# Reviewing a nanobody against a Flavobacteriaceae methyltransferase

Target, a methyltransferase from Flavobacteriaceae (possibly one domain of it): MDLKVYTHQEYKRYCLAEGSQHIVSEFALFQILKLIQKYNIKKILEVGVGIGTISGSILMYSRLEDLSLKVSGTEANSFCLNQIPQNLNGDYNQMNLYRDVRDLPNEEEYELVIIDGGENNLLEIKRKLVRCGIVVIEGDRADQVELVRKIFPRSRYVQLISLERNGEYSVKNTDDYQGGLKVIFTDPTIRHHFHWLKLKIITKLDFYNRKISK

Starting binder, a nanobody: QVQLVESGGGLVQAGDSLRLACAASGITFSFYAMGWFRQAPGKEREYIARINRDGSITYYADSVKGRYTISRDNAKNTAYLQMNSLKPEDTANYYCAASLVEGRGRTEEYYAYWGQGTQVTVSS

Folding the sequences together gives this model.
């Protein structure tokens, strides 16, 4: 499957959904799916599911690629909780939805944790993350990055940015670049270190390209 | 419109059994975990039992463990509470409730929809 084409189609669909004002950026959604594919990630936790854009896109990707991915999420907002089953439709049967990270089963561990909202219990995420797990953070959440890096002092961090602006189909401002993604390799493997180095170089070049493009 | 309607309440004697039913409409029942609560006169509403969406996991408050059994029939859009060995202290208005989240869900904040209640009175 072409992940960029897939991401574009799914992002547009969620832009049409009720309550879509604060969904993940198209770029960040694409980067999340790329990480899942690159590392063959099987168990995912989304903290702050919202209307289901990320979890729904992962579950549909899993179904179309016959991957048997396990997706759990937390969401406390009543509007979002009611929207998630509608937006995921049949794929909702494969979602494990909880109100709070403290409600997650004690025995469950995750390879990828996606933070997309305010969360006060980031220490619980340490207990839920496998060794060498990946944390990604969506949005302007520098405080969350700082806290996660204190929890994982050997971590390697990179912020990915987009060279593409929001399209006319987006709920976001077309004058703005698509939102980026913060990636944290919590206890990096050798493969994680080399990937992190590559991403650091790419991000540096992308910042330069934004400057010369105006 | 979402409706949860309890039935099966009534007056019974200590030691008797009673089965409550909660019929749901206006929702996709298999998407919801179901819970039972009760409220005795002058007391706060108390968690009793919960069953997850597919019925594979049940939870009970200590006060009713071993005496009450929660179940569900997703084909009939109905949850049940079997109450055995009833005591006068079980006298209360019993409510069913529906939740979109998994887990223990022991407090009211976990539940989006509520029934009107059915009265259970256990005479000594």
């Amino acid at each position: 499957m072409d992940l960029k084409v897939y991401t574009h189609q799914e992002y547009k669909r969620y832009c049409l959904a009720e309550g879509s004002q604060h969904i993940v950026s198209e770029f960040a959604l694409f980067q999340i799916l790329k990480l899942i594919q690159k590392y063959n990630i099987k168990k995912i936790l989304e903290v702050g599911v919202g209307i289901g854009t990320i979890s729904g896109s992962i579950l549909m990707y899993s179904r179309l690629e016959d991957l048997s991915l396990k997706v759990s999420g937390t969401e406390a907002n009543s509007f979002c909780l009611n929207q998630i089953p509608q937006n995921l439709n049949g794929d909702y049967n494969q979602m494990n939805l909880y109100r709070d990270v403290r409600d997650l089963p004690n025995e469950e561990e995750y390879e990828l944790v996606i933070i997309d909202g305010g969360e006060n219990n980031l220490l619980e995420i340490k207990r839920k993350l496998v060794r060498c797990g990946i944390v990604v953070i969506e949005g302007d959440r520098a405080d969350q990055v700082e806290l996660v890096r204190k929890i994982f002092p050997r971590s390697r961090y990179v912020q990915l940015i987009s060279l593409e602006r929001n399209g006319e189909y987006s709920v976001k401002n077309t004058d703005d670049y698509q939102g980026g993604l913060k990636v944290i390799f919590t206890d990096p493997t050798i493969r994680h270190h080399f990937h992190w180095l590559k991403l650091k170089i790419i991000t540096k070049l992308d910042f330069y390209n934004r400057k010369i493009s105006k | 419109q979402v409706q949860l309607v309890e039935s099966g309440g009534g007056l019974v004697q200590a030691g008797d059994s009673l089965r409550l039913a909660c019929a749901a409409s206006g929702i996709t029942f298999s998407f919801y975990a179901m819970g039972w609560f009760r409220q005795a006169p002058g007391k706060e509403r108390e968690y009793i039992a919960r069953i997850n969406r597919d019925g594979s996991i049940t939870y009970y408050a200590d006060s009713v463990k071993g005496r009450y059994t929660i179940s569900r029939d997703n084909a009939k859009n109905t949850a049940y509470l079997q109450m055995n060995s009833l005591k006068p202290e079980d006298t209360a208005n019993y409510y069913c409730a529906a939740s979109l989240v998994e887990g223990r869900g022991r407090t009211e904040e976990y539940y989006a929809y509520w029934g009107q209640g059915t009265q259970v009175t256990v005479s000594s």

Residue numbers run sequentially along each chain as shown, so they do not follow an antibody numbering scheme.

The site on the target mixes greasy and polar surface. Helical residues L81, P85, Y92 and N93 lie on one side of it, the strand residues L97 and Y98 run through it, and M95 and the positively charged R99 sit in loops. D103, on another helix, adds a negative charge.

The starting binder meets this surface mostly with CDR3. Its L100 packs against target L81 and N82, while its own backbone H-bonds to target Y92. V101 packs against L81, L97, Y98 and R99. E102 pairs backbone to backbone with L97 and packs against Y98. E109 forms a salt bridge with R99, Y110 H-bonds to D103, and Y113 H-bonds to N82. From CDR1, F31 packs against P85 and Y92; from CDR2, R53 H-bonds to the backbone of M95.

All structures and outcomes below are computed; none has been tested in the lab. Each variant is compared with the current lead, which at first is the starting binder.

## 1. V101I + E102G

This variant changes two neighboring CDR3 residues, and it is predicted to bind far worse than the current lead, which stays unchanged. In the lead, V101 packs against target L81, L97, Y98 and R99, and E102 packs against Y98 while pairing with the L97 backbone. The variant has no reliable modelled placement, so its new contacts cannot be read. Glycine has no side chain to pack on Y98, which may contribute, but the two swaps are not separated.

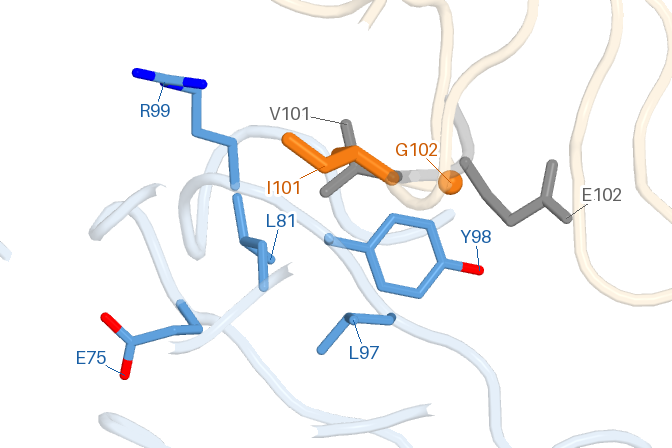
V101I + E102G near target E75, L81, L97, Y98 and R99, with the old side chains gray, the new ones orange and the target's residues blue. In every panel, a dashed line is a polar contact in that particular model; a bond that most other predictions lack is treated as absent in the text.

## 2. F31M

Here one CDR1 residue changes, from phenylalanine to methionine. The variant is a far poorer predicted binder, and F31 stays. In the lead, F31 packs against target P85 and Y92. The model gives no trustworthy position for M31. Methionine is still hydrophobic but not aromatic, so the likely loss is the flat ring that suits a proline and a tyrosine.

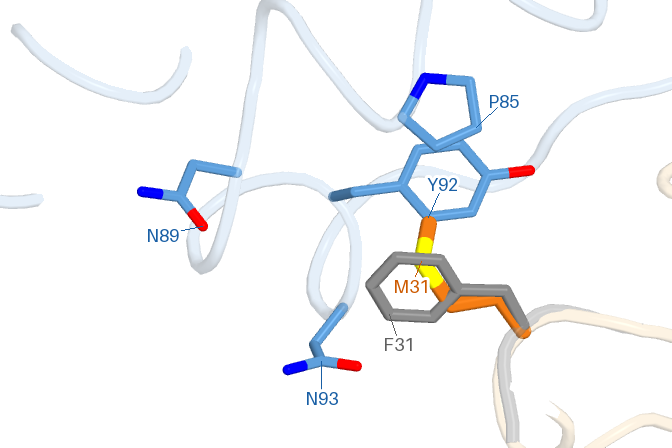
F31M laid onto the earlier design's pose, near target P85, N89, Y92 and N93.

## 3. L100Q + R104P

Both swaps fall in CDR3, and together they score above the current lead; both are carried forward. L100 packs against target L81 and N82. Q100 still packs against L81 and adds a side-chain H-bond to N82, while the backbone H-bond to Y92 remains. Position 104 has no steady target contact before or after. Elsewhere, F31 now also packs against N93. Glutamine's polar side chain plausibly suits the polar N82, though a contribution from R104P cannot be excluded.

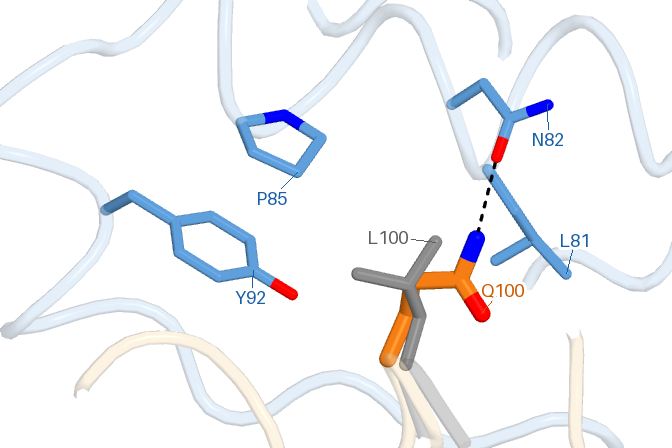
L100Q near target L81, N82, P85 and Y92.

## 4. R53K

This swap in CDR2 trades one positively charged side chain for another. It is predicted to bind about as well as the current lead, so R53 is kept. In the lead, R53 H-bonds to the backbone of target Y92 and M95; K53 instead H-bonds to Y92's side chain. Keeping the positive charge and one H-bond may be enough to hold the prediction level.

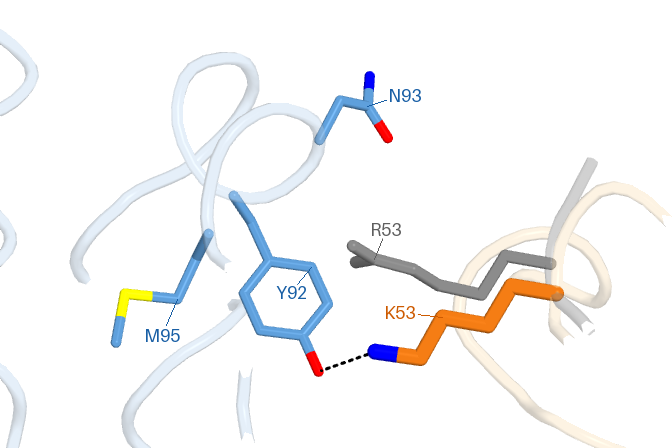
R53K near target Y92, N93 and M95.

## 5. R53M + E102F

One swap is in CDR2 and the other in CDR3. The pair is computed to be strongly unfavorable, and neither is kept. R53 H-bonds to the backbone of target Y92 and M95; E102 packs against Y98 and pairs with the L97 backbone. The variant's own contacts are too uncertain to describe. Both swaps replace a charged side chain with a hydrophobic one, and M53 loses the H-bonding group that K53 retains. How much each swap costs remains open.

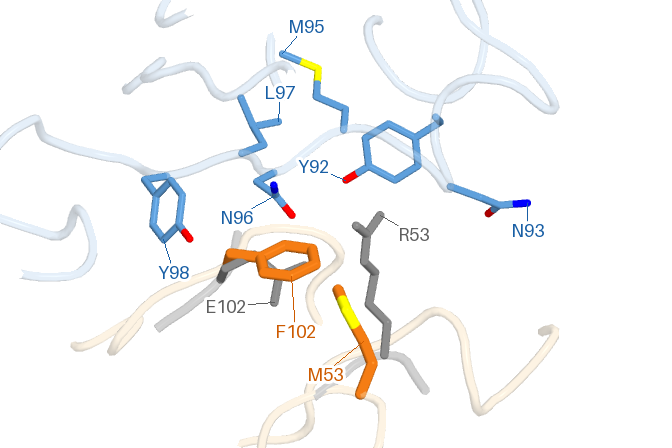
R53M + E102F near target Y92, N93, M95, N96, L97 and Y98.

## 6. Y113W

Position 113 lies late in CDR3, and here tyrosine becomes tryptophan. The variant is a better predicted binder, and W113 joins the lead alongside Q100 and P104. The local contacts do not explain this: Y113 H-bonds to target N82, whereas W113 makes only marginal contact with it. The visible gains are elsewhere. R53 adds an H-bond to the backbone of N93 and packs against that residue, and the Q100 side chain H-bonds to the backbone of L81. An indirect effect on the rest of the interface is possible.

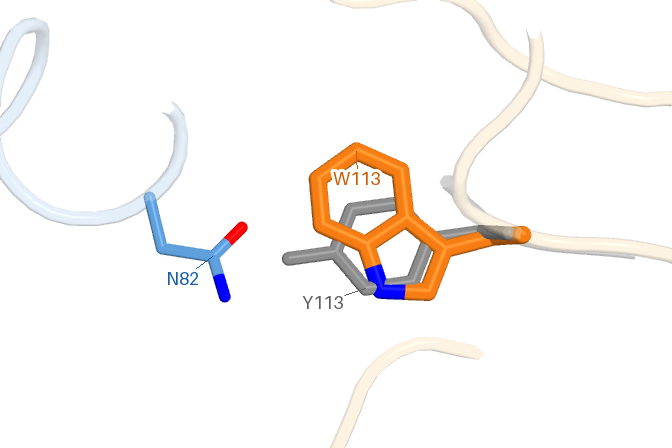
Y113W near target N82.

## 7. R53A + W113R

This variant shortens position 53 and puts a positive charge at 113. It scores far below the current lead and is dropped. R53 H-bonds to the backbone of target Y92, N93 and M95 and packs against N93, while W113 has little contact with N82. No dependable pose emerges for the variant. Alanine can neither carry the charge nor make the side-chain H-bonds of R53, a likely part of the loss, but W113R may also matter.

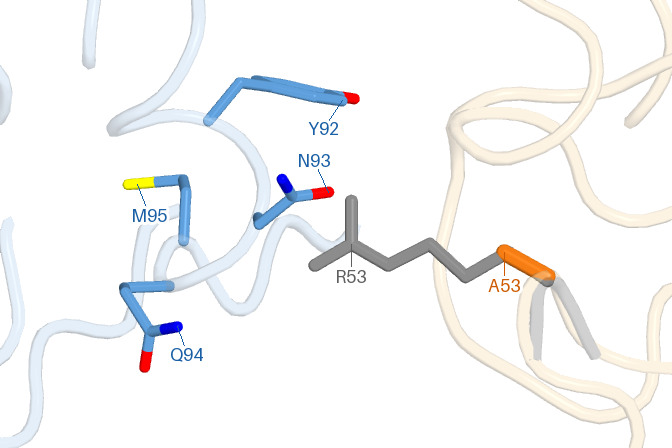
R53A laid onto the earlier design's pose, near target Y92, N93, Q94 and M95.

## 8. F31L + Y32R

Two adjacent CDR1 residues change together, and the result is predicted to bind far worse. The lead keeps F31 and Y32. F31 packs against target P85 and Y92, while Y32 makes only slight contact with P85. The variant's arrangement at the site is unresolved. Leucine, like the methionine tried earlier, is hydrophobic without being aromatic, so losing the ring again looks costly; the share due to Y32R is unknown.

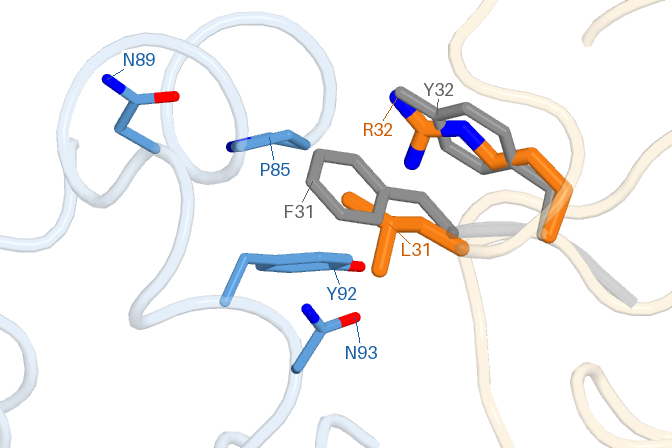
F31L + Y32R laid onto the earlier design's pose, near target P85, N89, Y92 and N93.

## 9. Q100I

This single swap returns a hydrophobic side chain to position 100. It is computed to be far less favorable than the current lead, and Q100 stays. The Q100 side chain H-bonds to the backbone of target L81 and to N82 while packing against L81, and its own backbone H-bonds to Y92. Where I100 would settle is unclear. Isoleucine's side chain cannot form H-bonds, which probably accounts for some of the drop.

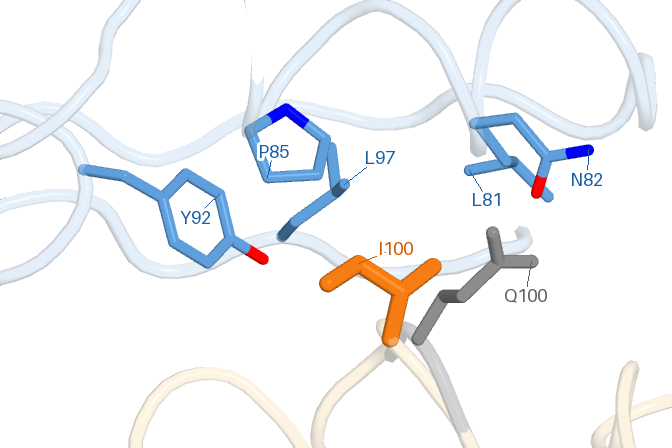
Q100I near target L81, N82, P85, Y92 and L97.

## 10. G103F + Y110M

Both changes are in CDR3, one adding a large ring and the other removing one. The pair is a far poorer predicted binder and is not adopted. G103 has only a light contact with target Y98; Y110 packs against R99 and D103 and H-bonds to D103. The modelled pose is too uncertain to show what replaces these contacts. Methionine lacks tyrosine's hydroxyl, a plausible loss beside D103, but the bulk of F103 could be equally to blame.

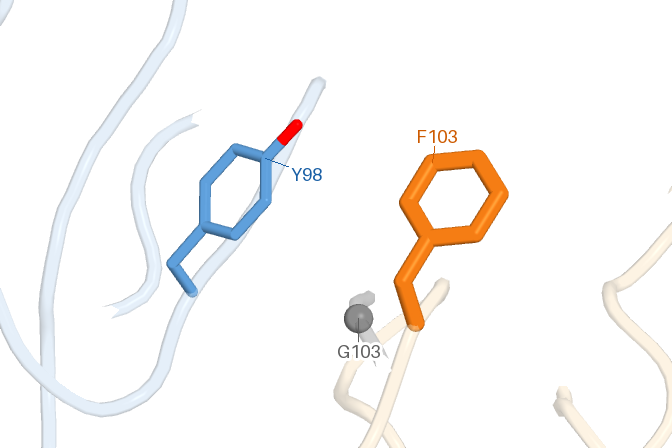
G103F laid onto the earlier design's pose, near target Y98.

## 11. R53L + Y110P

This variant alters CDR2 and CDR3 at once. It is predicted to bind far worse, leaving the lead as it was. R53 H-bonds to the backbone of target Y92, N93 and M95, and Y110 packs against R99 and D103 with an H-bond to D103. The variant cannot be placed with confidence. Neither leucine nor proline has a polar side chain to replace these H-bonds, so both swaps may contribute.

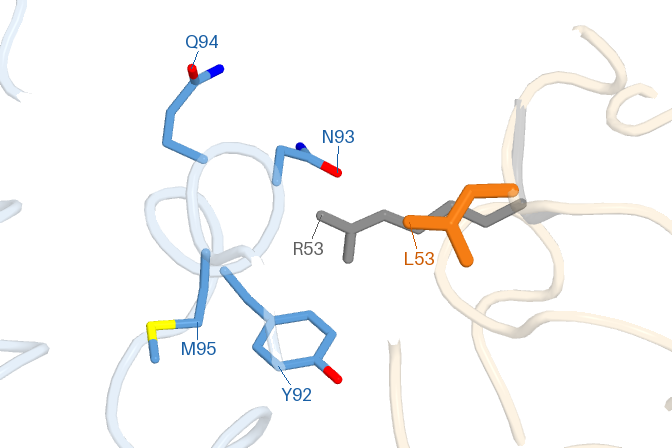
R53L laid onto the earlier design's pose, near target Y92, N93, Q94 and M95.

## 12. V101A + E102I

The same neighboring pair as in the first variant changes again, this time to alanine and isoleucine. The variant scores far below the current lead, and V101 and E102 are retained. V101 packs against target L97, Y98 and R99; E102 packs against Y98 and pairs with the L97 backbone. Nothing firm can be said about the new contacts. Alanine offers less surface for packing and isoleucine removes a negative charge, but which matters more is not resolved.

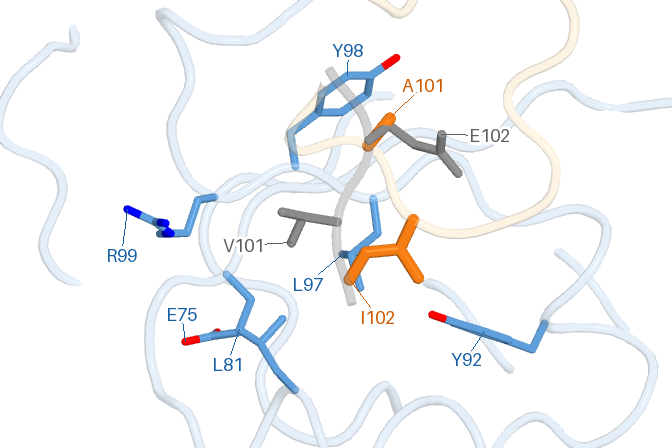
V101A + E102I near target E75, L81, Y92, L97, Y98 and R99.

## 13. Y32T + V101I

One swap trims an aromatic residue in CDR1, and the other slightly enlarges a CDR3 side chain. Together they are computed to be far less favorable, and neither is kept. The contacts do not readily explain so large a drop. I101 keeps V101's packing against target L97, Y98 and R99 and adds L81, and R53 now packs against Y92. On the debit side, T32 loses a slight contact with P85, and Q100 loses its H-bond to the backbone of L81.

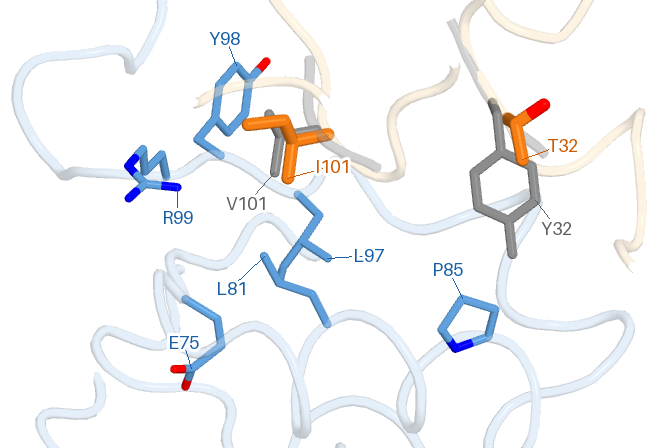
Y32T + V101I near target E75, L81, P85, L97, Y98 and R99.

## 14. R53Q

Position 53 changes alone, from arginine to glutamine. The variant is predicted to bind far worse, so R53 remains. In the lead, its side chain H-bonds to the backbone of target Y92, N93 and M95 and packs against N93. The model does not settle on a pose for Q53. Glutamine can still H-bond but is shorter and uncharged; with R53K nearly level earlier, the positive charge appears to matter.

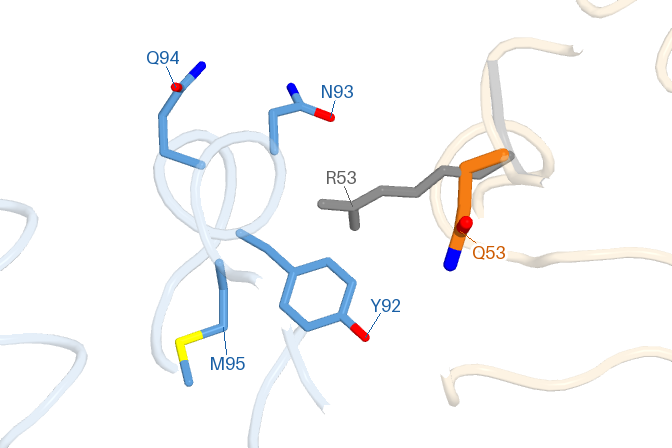
R53Q laid onto the earlier design's pose, near target Y92, N93, Q94 and M95.

## 15. R53K + Q100L

This variant combines the lysine already tried at 53 with a return to leucine at 100. It is a far poorer predicted binder, and both lead residues stay. R53 H-bonds to the backbone of target Y92, N93 and M95. Q100 H-bonds to N82 and to the backbone of L81. The new contacts are not reliably modelled. Leucine cannot make the H-bonds of the Q100 side chain, a likely cost, though R53K may behave differently in this lead than it did before W113 was present.

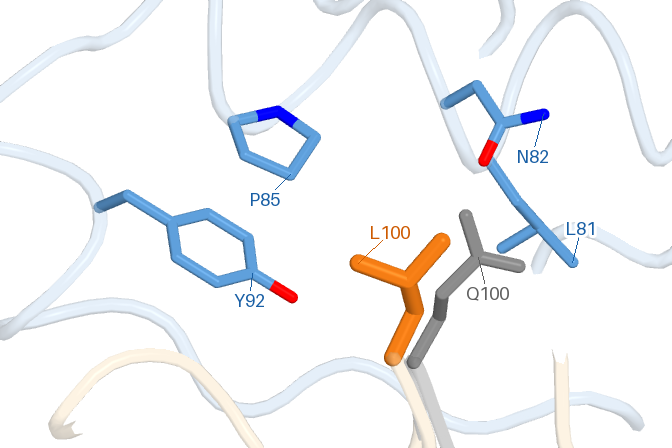
Q100L near target L81, N82, P85 and Y92.

## 16. V101Y + W113V

Here a small hydrophobic residue becomes aromatic while a large aromatic one becomes small. The variant scores above the current lead, and both swaps are carried forward. Y101 packs against target L81, L97, Y98 and R99, regaining L81, and its side chain H-bonds to the backbone of E75. V113 has no steady target contact. Elsewhere there is give and take: E102 also packs against N96 and Q100 gains a side-chain H-bond to Y92, but Q100 loses its H-bond to N82 and its backbone H-bond to Y92, and R53 no longer packs against N93. Tyrosine's ring and hydroxyl plausibly help, but W113V is not tested separately.

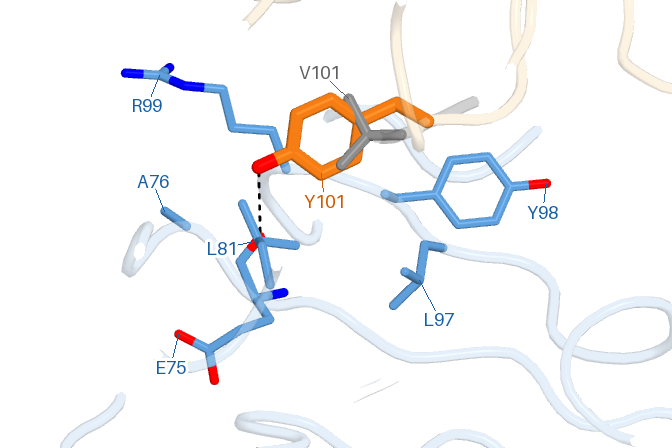
V101Y near target E75, A76, L81, L97, Y98 and R99.

## 17. S30A + Q100W

This variant trims a CDR1 side chain and enlarges position 100. It is predicted to bind worse than the current lead, so S30 and Q100 stay. W100 packs against target S78 and L81 and H-bonds to N82, but the Q100 H-bonds to Y92 and to the backbone of L81 are gone. F31 also stops packing against N93, and S30's slight contact with N93 disappears. Tryptophan's extra bulk does not seem to make up for the lost polar contacts, though S30A may share the cost.

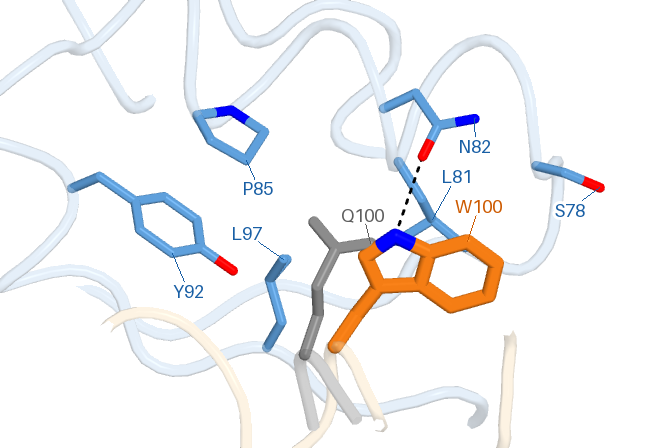
Q100W near target S78, L81, N82, P85, Y92 and L97.

## The best design

The lead after the V101Y + W113V variant is the overall best. It carries L100Q, V101Y, R104P and Y113V, and is predicted to bind far better than the starting binder, with a confidently modelled interface.

Final binder: QVQLVESGGGLVQAGDSLRLACAASGITFSFYAMGWFRQAPGKEREYIARINRDGSITYYADSVKGRYTISRDNAKNTAYLQMNSLKPEDTANYYCAASQYEGPGRTEEYYAVWGQGTQVTVSS

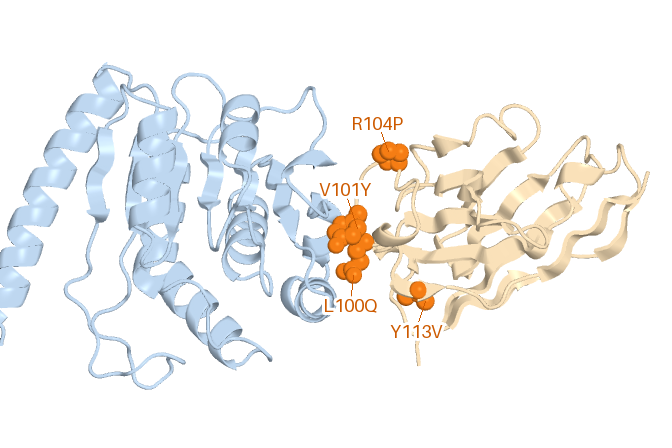
The whole final complex, with the target pale blue, the binder pale orange and the side chains that differ from the start shown as orange spheres.

## What this target wants from a binder

The predictions favor a CDR3 that combines aromatic packing with well-placed polar groups, supported by one aromatic residue in CDR1 and one positive charge in CDR2.

At position 31, keep phenylalanine against target P85, Y92 and N93. Methionine alone is predicted to be far worse, and leucine fares no better in a paired variant. At 53, keep arginine, whose side chain reaches the backbone of Y92 and M95. Lysine alone is about level in an earlier lead, glutamine alone is far worse, and alanine, leucine and methionine appear only in poor pairs.

At 100, the predictions favor glutamine, which can both pack on L81 and H-bond around it. Isoleucine alone is far worse; leucine and tryptophan also lose ground, though each comes with another swap. At 101, tyrosine looks best, packing across L81, L97, Y98 and R99 and reaching the backbone of E75. Its benefit is not separated from that of W113V, and the losses with isoleucine and alanine are likewise shared with partner swaps.

E102 and Y110 are best left alone, the first beside N96, L97 and Y98, the second beside R99 and D103. Every variant that changes either is predicted to be far worse, but always with a second swap. E109, which packs against R99, is untested. Position 113 is more tolerant: tryptophan improves the prediction alone and valine appears in a better pair, despite little or no direct contact. Above all, avoid giving up the charge at 53, the ring at 31 or the polar side chain at 100 for plain hydrophobic bulk.